Mutating a minibinder against a Spirochaetota PBP domain-containing protein

Target, a PBP domain-containing protein from a Spirochaetota bacterium: MKTIITLLALSLMAPLAAQETDIALIVNKAIAVEKISAQDVRDIFTAKKRSWDDSTAVKIVIQSKNLPSFFEKFLGMSDSSFKKLWLKLTLEGKAKAPTDLTSDTEVLKYVAENSGAIGYVKAAALTDAVKRVSVTE

Starting design, an 83-residue minibinder: SPEARELLELAASSSEERLENLKAFFRQQSGSPEMADRFEEVIDRFIRVRRRSRRGGRRESREYRAAQRALLEFLQEYLDRLD

Structure prediction before any mutation:
């Protein structure tokens, strides 16, 4: 009566190959936020929300070349639409353009060193120098 | 294009400070230092010629329209590169 249970364990090992590009949203450790709504993420990256609840200024960092999938996945925007929006916002004087960096290492350093900073990296690149936040619907 | 014209109209009504700050926008776009250099040249001319046209005569007005066309052409080229 012991032969049936052994076969089920092997079928559960297949899903790991599907996790190759997971993007982690990160903030400076001083920011008292653990979860951010999907709407707040959109509002932050489109300059509709420019301060944290403690009045600290939001500082946006992006990786438009290294992680272009962020814009569609998290903002529902193409890279080109995001850049067009920010060109317009800059001309209108409504916000300062995001800092655009080219590596996870640069983004981790920027977010660790700047209070109010929010950015994103590959989840595999996370360090304890920054705080990962989860996105709620 | 309608988008490039909208951006030109925003630039035409923008302060010199905002136009100067826009140089950083193009400089921060990774991978195109030539585009940033061209923008700086175009926007410096636009600022200078707009300033003169506000009290100038017919020649200054022609120079301003030429500076507007150069800025529009740049903006259209930038938008085309994004697509």
């Amino acid at each position: 009566m012991k032969t049936i249970i052994t076969l089920l364990a092997l079928s559960l090992m297949a899903p790991l190959a599907a996790q190759e590009t997971d993007i982690a949203l990160i903030v400076n450790k001083a920011i008292a936020v653990e979860k951010i709504s999907a709407q707040d993420v959109r509002d932050i990256f489109t300059a509709k929300k420019r301060s944290w609840d403690d009045s600290t200024a939001v500082k946006i960092v992006i990786q438009s070349k290294n992680l272009p999938s962020f814009f569609e996945k998290f903002l529902g925007m193409s890279d080109s639409s995001f850049k067009k929006l920010w060109l317009k916002l800059t001309l209108e004087g409504k916000a300062k353009a995001p800092t655009d960096l080219t590596s996870d290492t640069e983004v981790l350093k920027y977010v660790a060193e700047n209070s109010g900073a929010i950015g994103y990296v590959k989840a595999a690149a996370l360090t304890d120098a920054v705080k990962r936040v989860s996105v709620t619907e | 294009s309608p988008e490039a014209r909208e951006l030109l109209e925003l630039a035409a009504s923008s302060s010199e400070e905002r136009l100067e700050n826009l140089k950083a926008f193009f400089r921060q776009q990774s991978g195109s230092p030539e585009m940033a250099d061209r923008f700086e040249e175009v926007i410096d001319r636009f600022i200078r010629v707009r300033r003169r046209s506000r009290r100038g005569g017919r020649r200054e007005s022609r120079e301003y329209r030429a500076a507007q066309r150069a800025l529009l052409e740049f903006l259209q080229e930038y938008l085309d590169r994004l697509d």

The site centred on a target helix where the hydrophobic Trp86, Leu87 and Leu91 lay among the charged Lys83, Lys84, Lys88 and Glu92. The starting binder covered it with Leu7 and Leu10 from helix 1, Leu22, Phe25 and Phe26 from helix 2, and Tyr78, Leu79 and Leu82 from helix 4. Binder Glu3 and Asp83 formed salt bridges with target Lys84, and binder Glu6 with target Lys88.

Binding was never measured; all structures and outcomes here are computed predictions. Each trial mutated the incumbent, meaning the best design up to that point.

Trial 1 combined L7R in helix 1 with F25Y in helix 2 and underperformed the starting design by a wide margin in silico. Binder Leu7 had rested on target Leu87, Lys88 and Leu91, whereas arginine lay against Glu92 and Lys94. Binder Tyr25 kept target Leu87 but exchanged Trp86 for Thr90 and Ala97, and the whole binder sat differently. A charge probably suited the leucine patch poorly, though neither mutation was tested alone. Both were discarded.

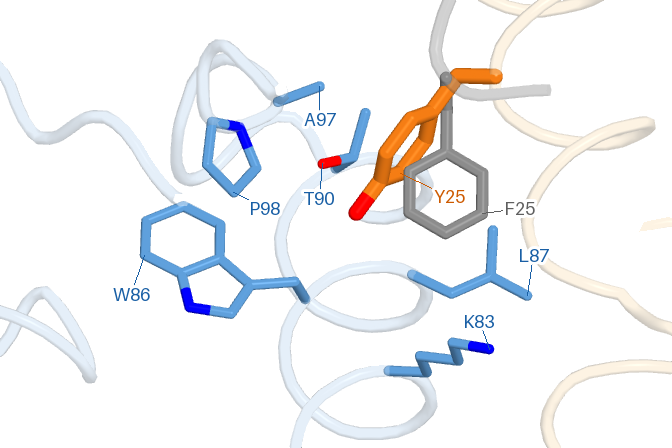
Binder F25Y, with the old side chain gray, the new one orange, and target residues including Trp86, Leu87, Thr90 and Ala97 blue. Each close-up shows one of several predicted models, with close polar atoms joined by dashes; only those that persist from model to model count as bonds in the text.

Trial 2, L7V with A11G in helix 1, was inferior by the score. The shorter valine still reached target Leu87 and Leu91 but no longer Lys88, while binder position 11 only grazed Leu91 before and after. Binder Phe25 picked up target Ala97. Reduced reach may have mattered, as may the weaker tendency of valine and glycine to form helices. The starting design stayed.

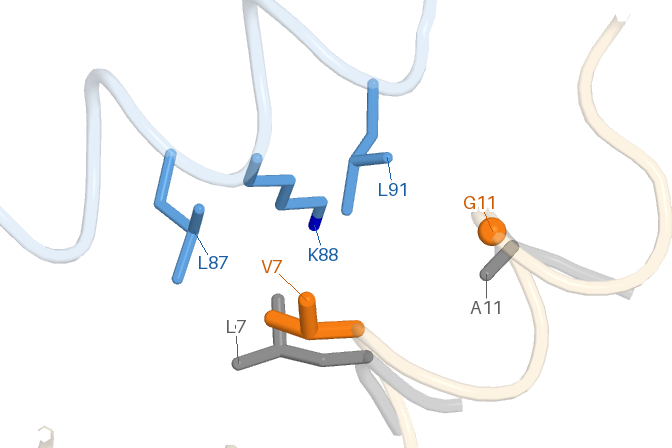
Binder L7V and A11G beside target Leu87, Lys88 and Leu91.

Trial 3 placed N21D and Q29F in helix 2 and was predicted to strengthen binding. Binder Asn21 had lacked a consistent partner, but aspartate lay against the oppositely charged target Lys96. Binder Gln29 had only brushed target Lys83, whereas phenylalanine settled among Ile62, Lys83, Pro98 and Asp100. Binder Gln28 also gained hydrogen bonds to the target backbone at Pro98 and Asp100, while binder Arg18 lost its bond to the backbone of Glu92. Extending the interface onto the target's loops probably helped, although the two mutations were not separated. Both entered the new incumbent.

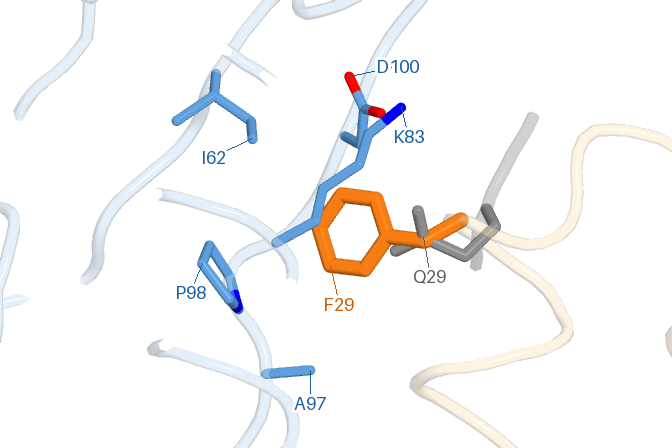
Binder Q29F among target Ile62, Lys83, Pro98 and Asp100.

In trial 4, L79D in helix 4 was predicted to weaken binding greatly. The leucine had packed against target Lys84, and aspartate formed a salt bridge with it instead. Lysine has a hydrocarbon stem beneath its charged tip, and covering that stem was perhaps worth more than another ion pair with a residue that already had acidic partners. Leucine was retained.

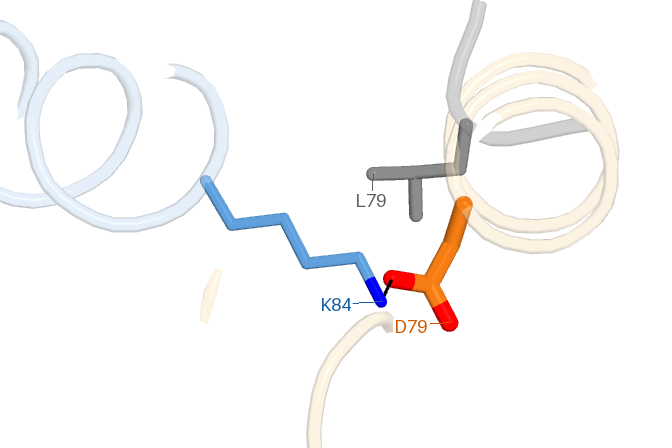
Binder L79D next to target Lys84.

Trial 5 made the neighbouring mutation Y78Q, which was far inferior by the score and was dropped. Tyrosine had leaned on target Leu87, but glutamine found no lasting contact, and binder Phe29 lost its hold on target Pro98. This suggests that a large ring here both covers hydrophobic target surface and supports packing elsewhere.

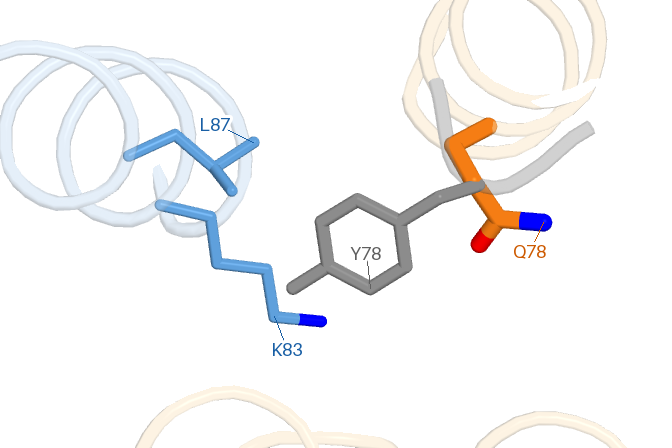
Binder Y78Q with target Lys83 and Leu87.

Trial 6 paired L10F in helix 1 with R18L in helix 2, and the pair heavily underperformed the incumbent in silico. Phenylalanine kept the leucine's contacts with target Leu91 and Glu92 and added Lys88. Binder Leu18 stayed against target Gly93 but gave up Glu92. These modest shifts do not explain so large a drop, and neither mutation can be singled out. Neither was kept.

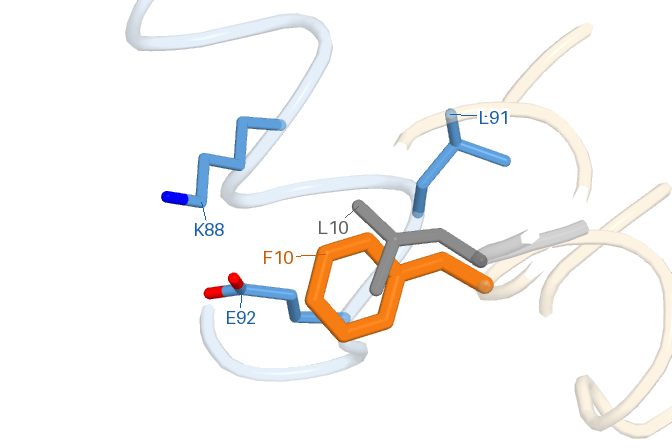
Binder L10F beside target Lys88, Leu91 and Glu92.

Trial 7, A11F in helix 1 with F26W in helix 2, was predicted to weaken binding sharply. Where alanine had hardly reached target Leu91, phenylalanine pressed on both Leu87 and Leu91, and binder position 26 remained on Leu87. Binder Phe25 gained target Pro98, and binder Phe29 gained Ser64 and Phe82. However, binder Leu7, Arg18 and Phe25 lost target Leu91, Glu92 and Leu87, respectively. The added bulk may have displaced side chains that already fitted well. The incumbent stood.

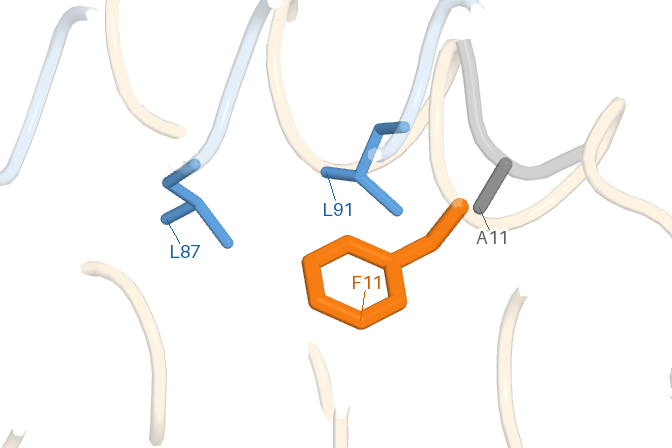
Binder A11F with target Leu87 and Leu91.

In trial 8, L10R came out about level with the incumbent. Arginine preserved the packing against target Leu91 and Glu92 and made a salt bridge to Glu92, but it also lay against Lys88, bringing two positive charges close. Target Lys88 lost its salt bridge with binder Glu6 and its contact with binder Leu7. The gains and losses plausibly cancelled, and the mutation was not adopted.

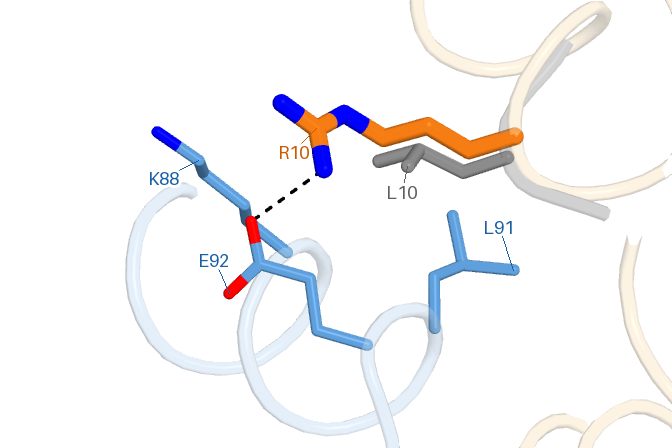
Binder L10R near target Lys88, Leu91 and Glu92.

Trial 9 introduced R18V, which outperformed the incumbent in silico and was carried forward. Arginine had lain along target Glu92 and Gly93, whereas valine touched Leu91 and Gly93. A compact hydrophobic group seems to suit this end of the target helix. Hydrophobicity alone may not suffice, since leucine here had been part of the much poorer pair in trial 6.

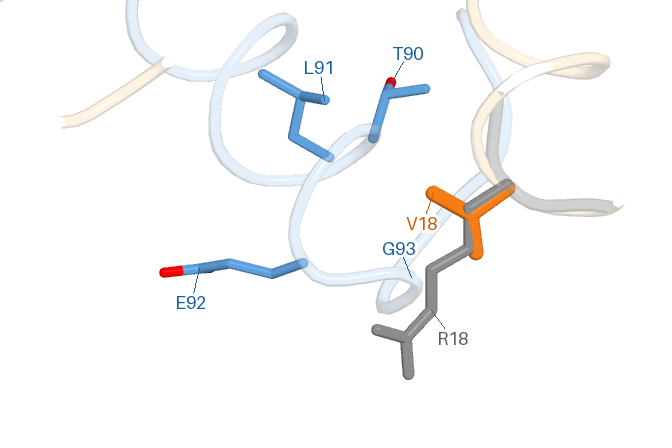
Binder R18V with target Thr90, Leu91, Glu92 and Gly93.

Trial 10 joined L7F in helix 1 to A24D in helix 2 and left predicted binding essentially unchanged. Phenylalanine covered target Leu87, Lys88 and Leu91, just as leucine had, and binder position 24 only skimmed target Ala97 with either side chain. The ring was apparently accommodated without finding a new partner. The pair was set aside.

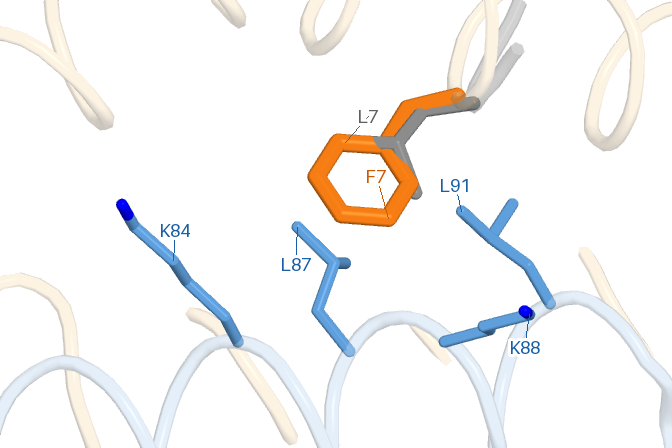
Binder L7F alongside target Lys84, Leu87, Lys88 and Leu91.

Trial 11, D83Q at the binder's C-terminus, made no real difference by the score. The aspartate's salt bridge to target Lys84 disappeared, and glutamine formed nothing persistent in its place. An ion pair at a chain end, probably mobile and exposed to water, may contribute little. The incumbent kept Asp83.

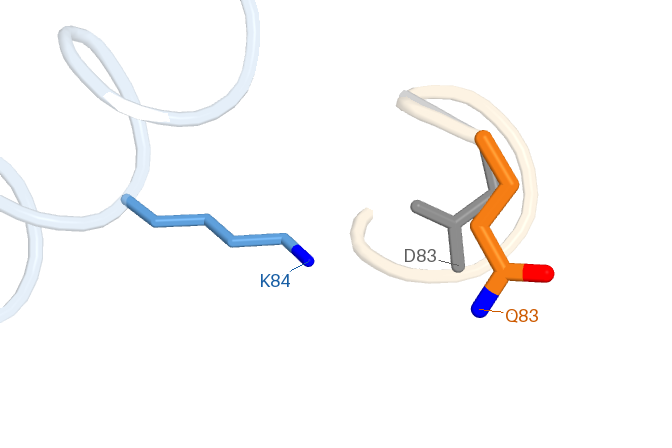
Binder D83Q near target Lys84.

Trial 12 tested L10I with S14A, in the loop after helix 1, and roughly matched the incumbent in silico. Like leucine, isoleucine contacted target Lys88, Leu91 and Glu92. Alanine, having no hydroxyl, lost the serine's hydrogen bond to the backbone of target Leu91, and binder Leu82 came away from target Ser80. Neither lost contact appeared essential, and neither mutation was taken forward.

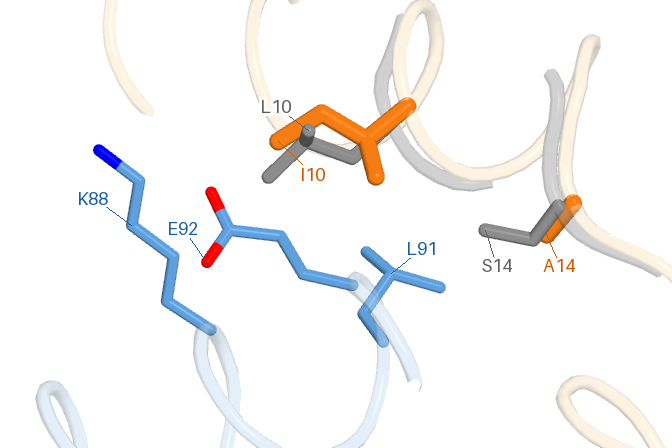
Binder L10I and S14A with target Lys88, Leu91 and Glu92.

Trial 13 combined L7F with Y78W and was superior by the score. Binder Phe7 added target Lys84 to the leucine's contacts with Leu87, Lys88 and Leu91, and binder Trp78 reached target Lys83 as well as Leu87. Meanwhile, binder Leu10 lost target Glu92, binder Leu82 lost Lys83, and binder Asp83 lost its salt bridge. Because L7F with A24D had been neutral on the same incumbent, the broader tryptophan ring is the likelier cause, alone or in concert with Phe7. This design became the incumbent.

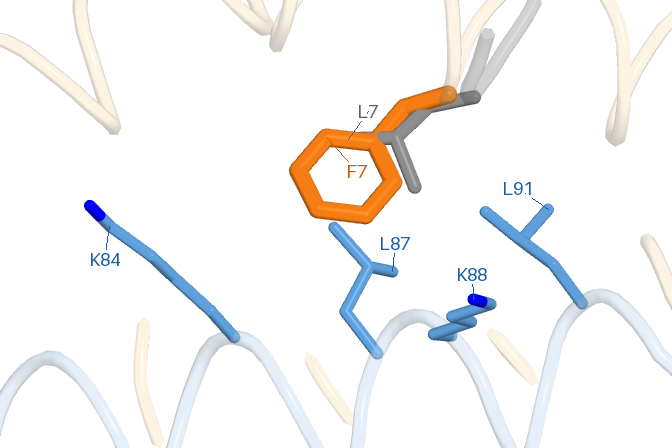
Binder L7F with target Lys84, Leu87, Lys88 and Leu91.

In trial 14, F7Y with Q28R was predicted to leave binding about the same. Tyrosine held target Leu87 and Leu91 but let go of Lys84 and Lys88. On binder helix 2, Gln28 had hydrogen-bonded to the target backbone at Pro98 and Asp100; arginine bonded at Ala97 and Pro98, and its packing moved from Asp100 to Pro98. The target loop seemed able to accept either hydrogen-bond donor. The incumbent was unchanged.

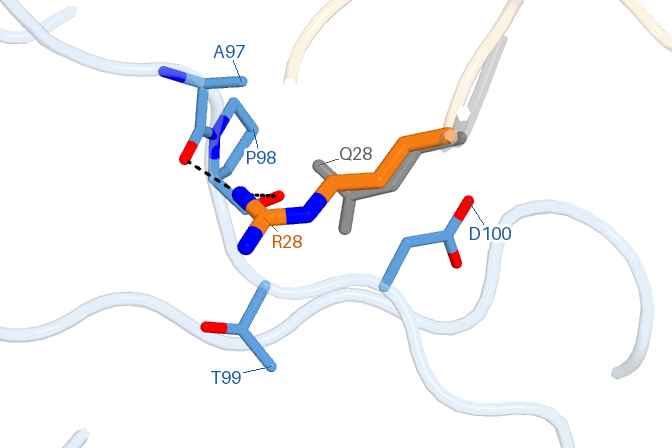
Binder Q28R beside target Ala97, Pro98, Thr99 and Asp100.

Trial 15, L10I with R65L in helix 4, was on a par with the incumbent by the score. Binder Leu10 now touched only target Leu91, and isoleucine added Lys88 and Glu92. Binder position 65 had no regular contact with the target in either form. The wider contact brought no evident benefit, and the pair was not kept.

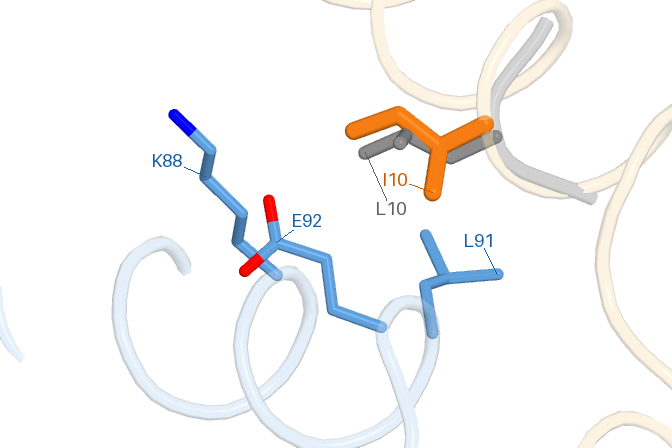
Binder L10I next to target Lys88, Leu91 and Glu92.

Trial 16 made S14A alone, which neither outperformed nor underperformed the incumbent appreciably in silico. The hydrogen bond to the backbone of target Leu91 again gave way to a glancing touch. With no second mutation to compensate, this suggested more directly that the bond added little. Serine remained.

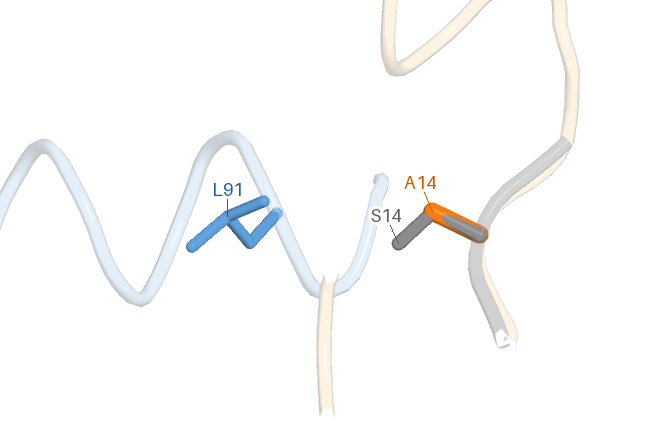
Binder S14A beside target Leu91.

The best design overall was that of trial 13, carrying L7F, R18V, N21D, Q29F and Y78W. It far outperformed the starting design in silico, and its interface was predicted with confidence.

Final design: SPEAREFLELAASSSEEVLEDLKAFFRQFSGSPEMADRFEEVIDRFIRVRRRSRRGGRRESREYRAAQRALLEFLQEWLDRLD

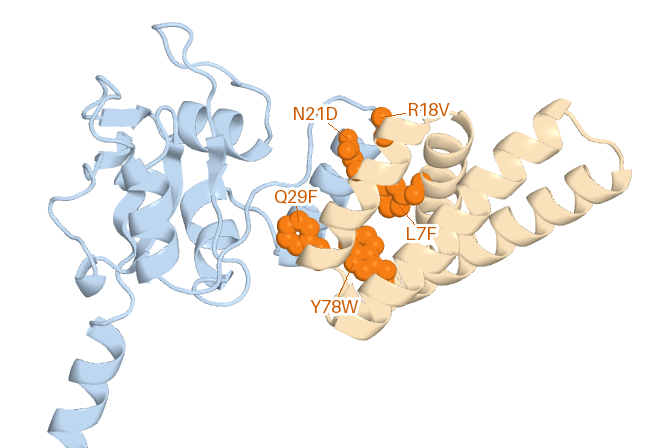
The final complex, with the target pale blue, the binder pale orange, and side chains that differ from the start as orange spheres.

For this target, the predictions favored hydrophobic cover over Leu87, Leu91 and the stems of the nearby lysines. On the binder, that meant a large aromatic at position 78, leucine at 79, a compact valine at 18, and leucine or an aromatic at 7, with Leu22, Phe25 and Phe26 completing the patch. They also favored reaching the target's loops through binder Phe29 and Asp21, tested only together, with a hydrogen-bond donor at 28. Binder position 10 accepted leucine, isoleucine or arginine, and the polar contacts of binder Ser14 and Asp83 appeared dispensable.

The predictions most clearly disfavored trading hydrophobic packing for glutamine at binder position 78 or aspartate at 79, even when a salt bridge resulted. They also went against the pairs L7R with F25Y, L7V with A11G, L10F with R18L, and A11F with F26W. Those results suggest caution with charge or lost reach at binder position 7, and with extra bulk where the target's leucines are already covered.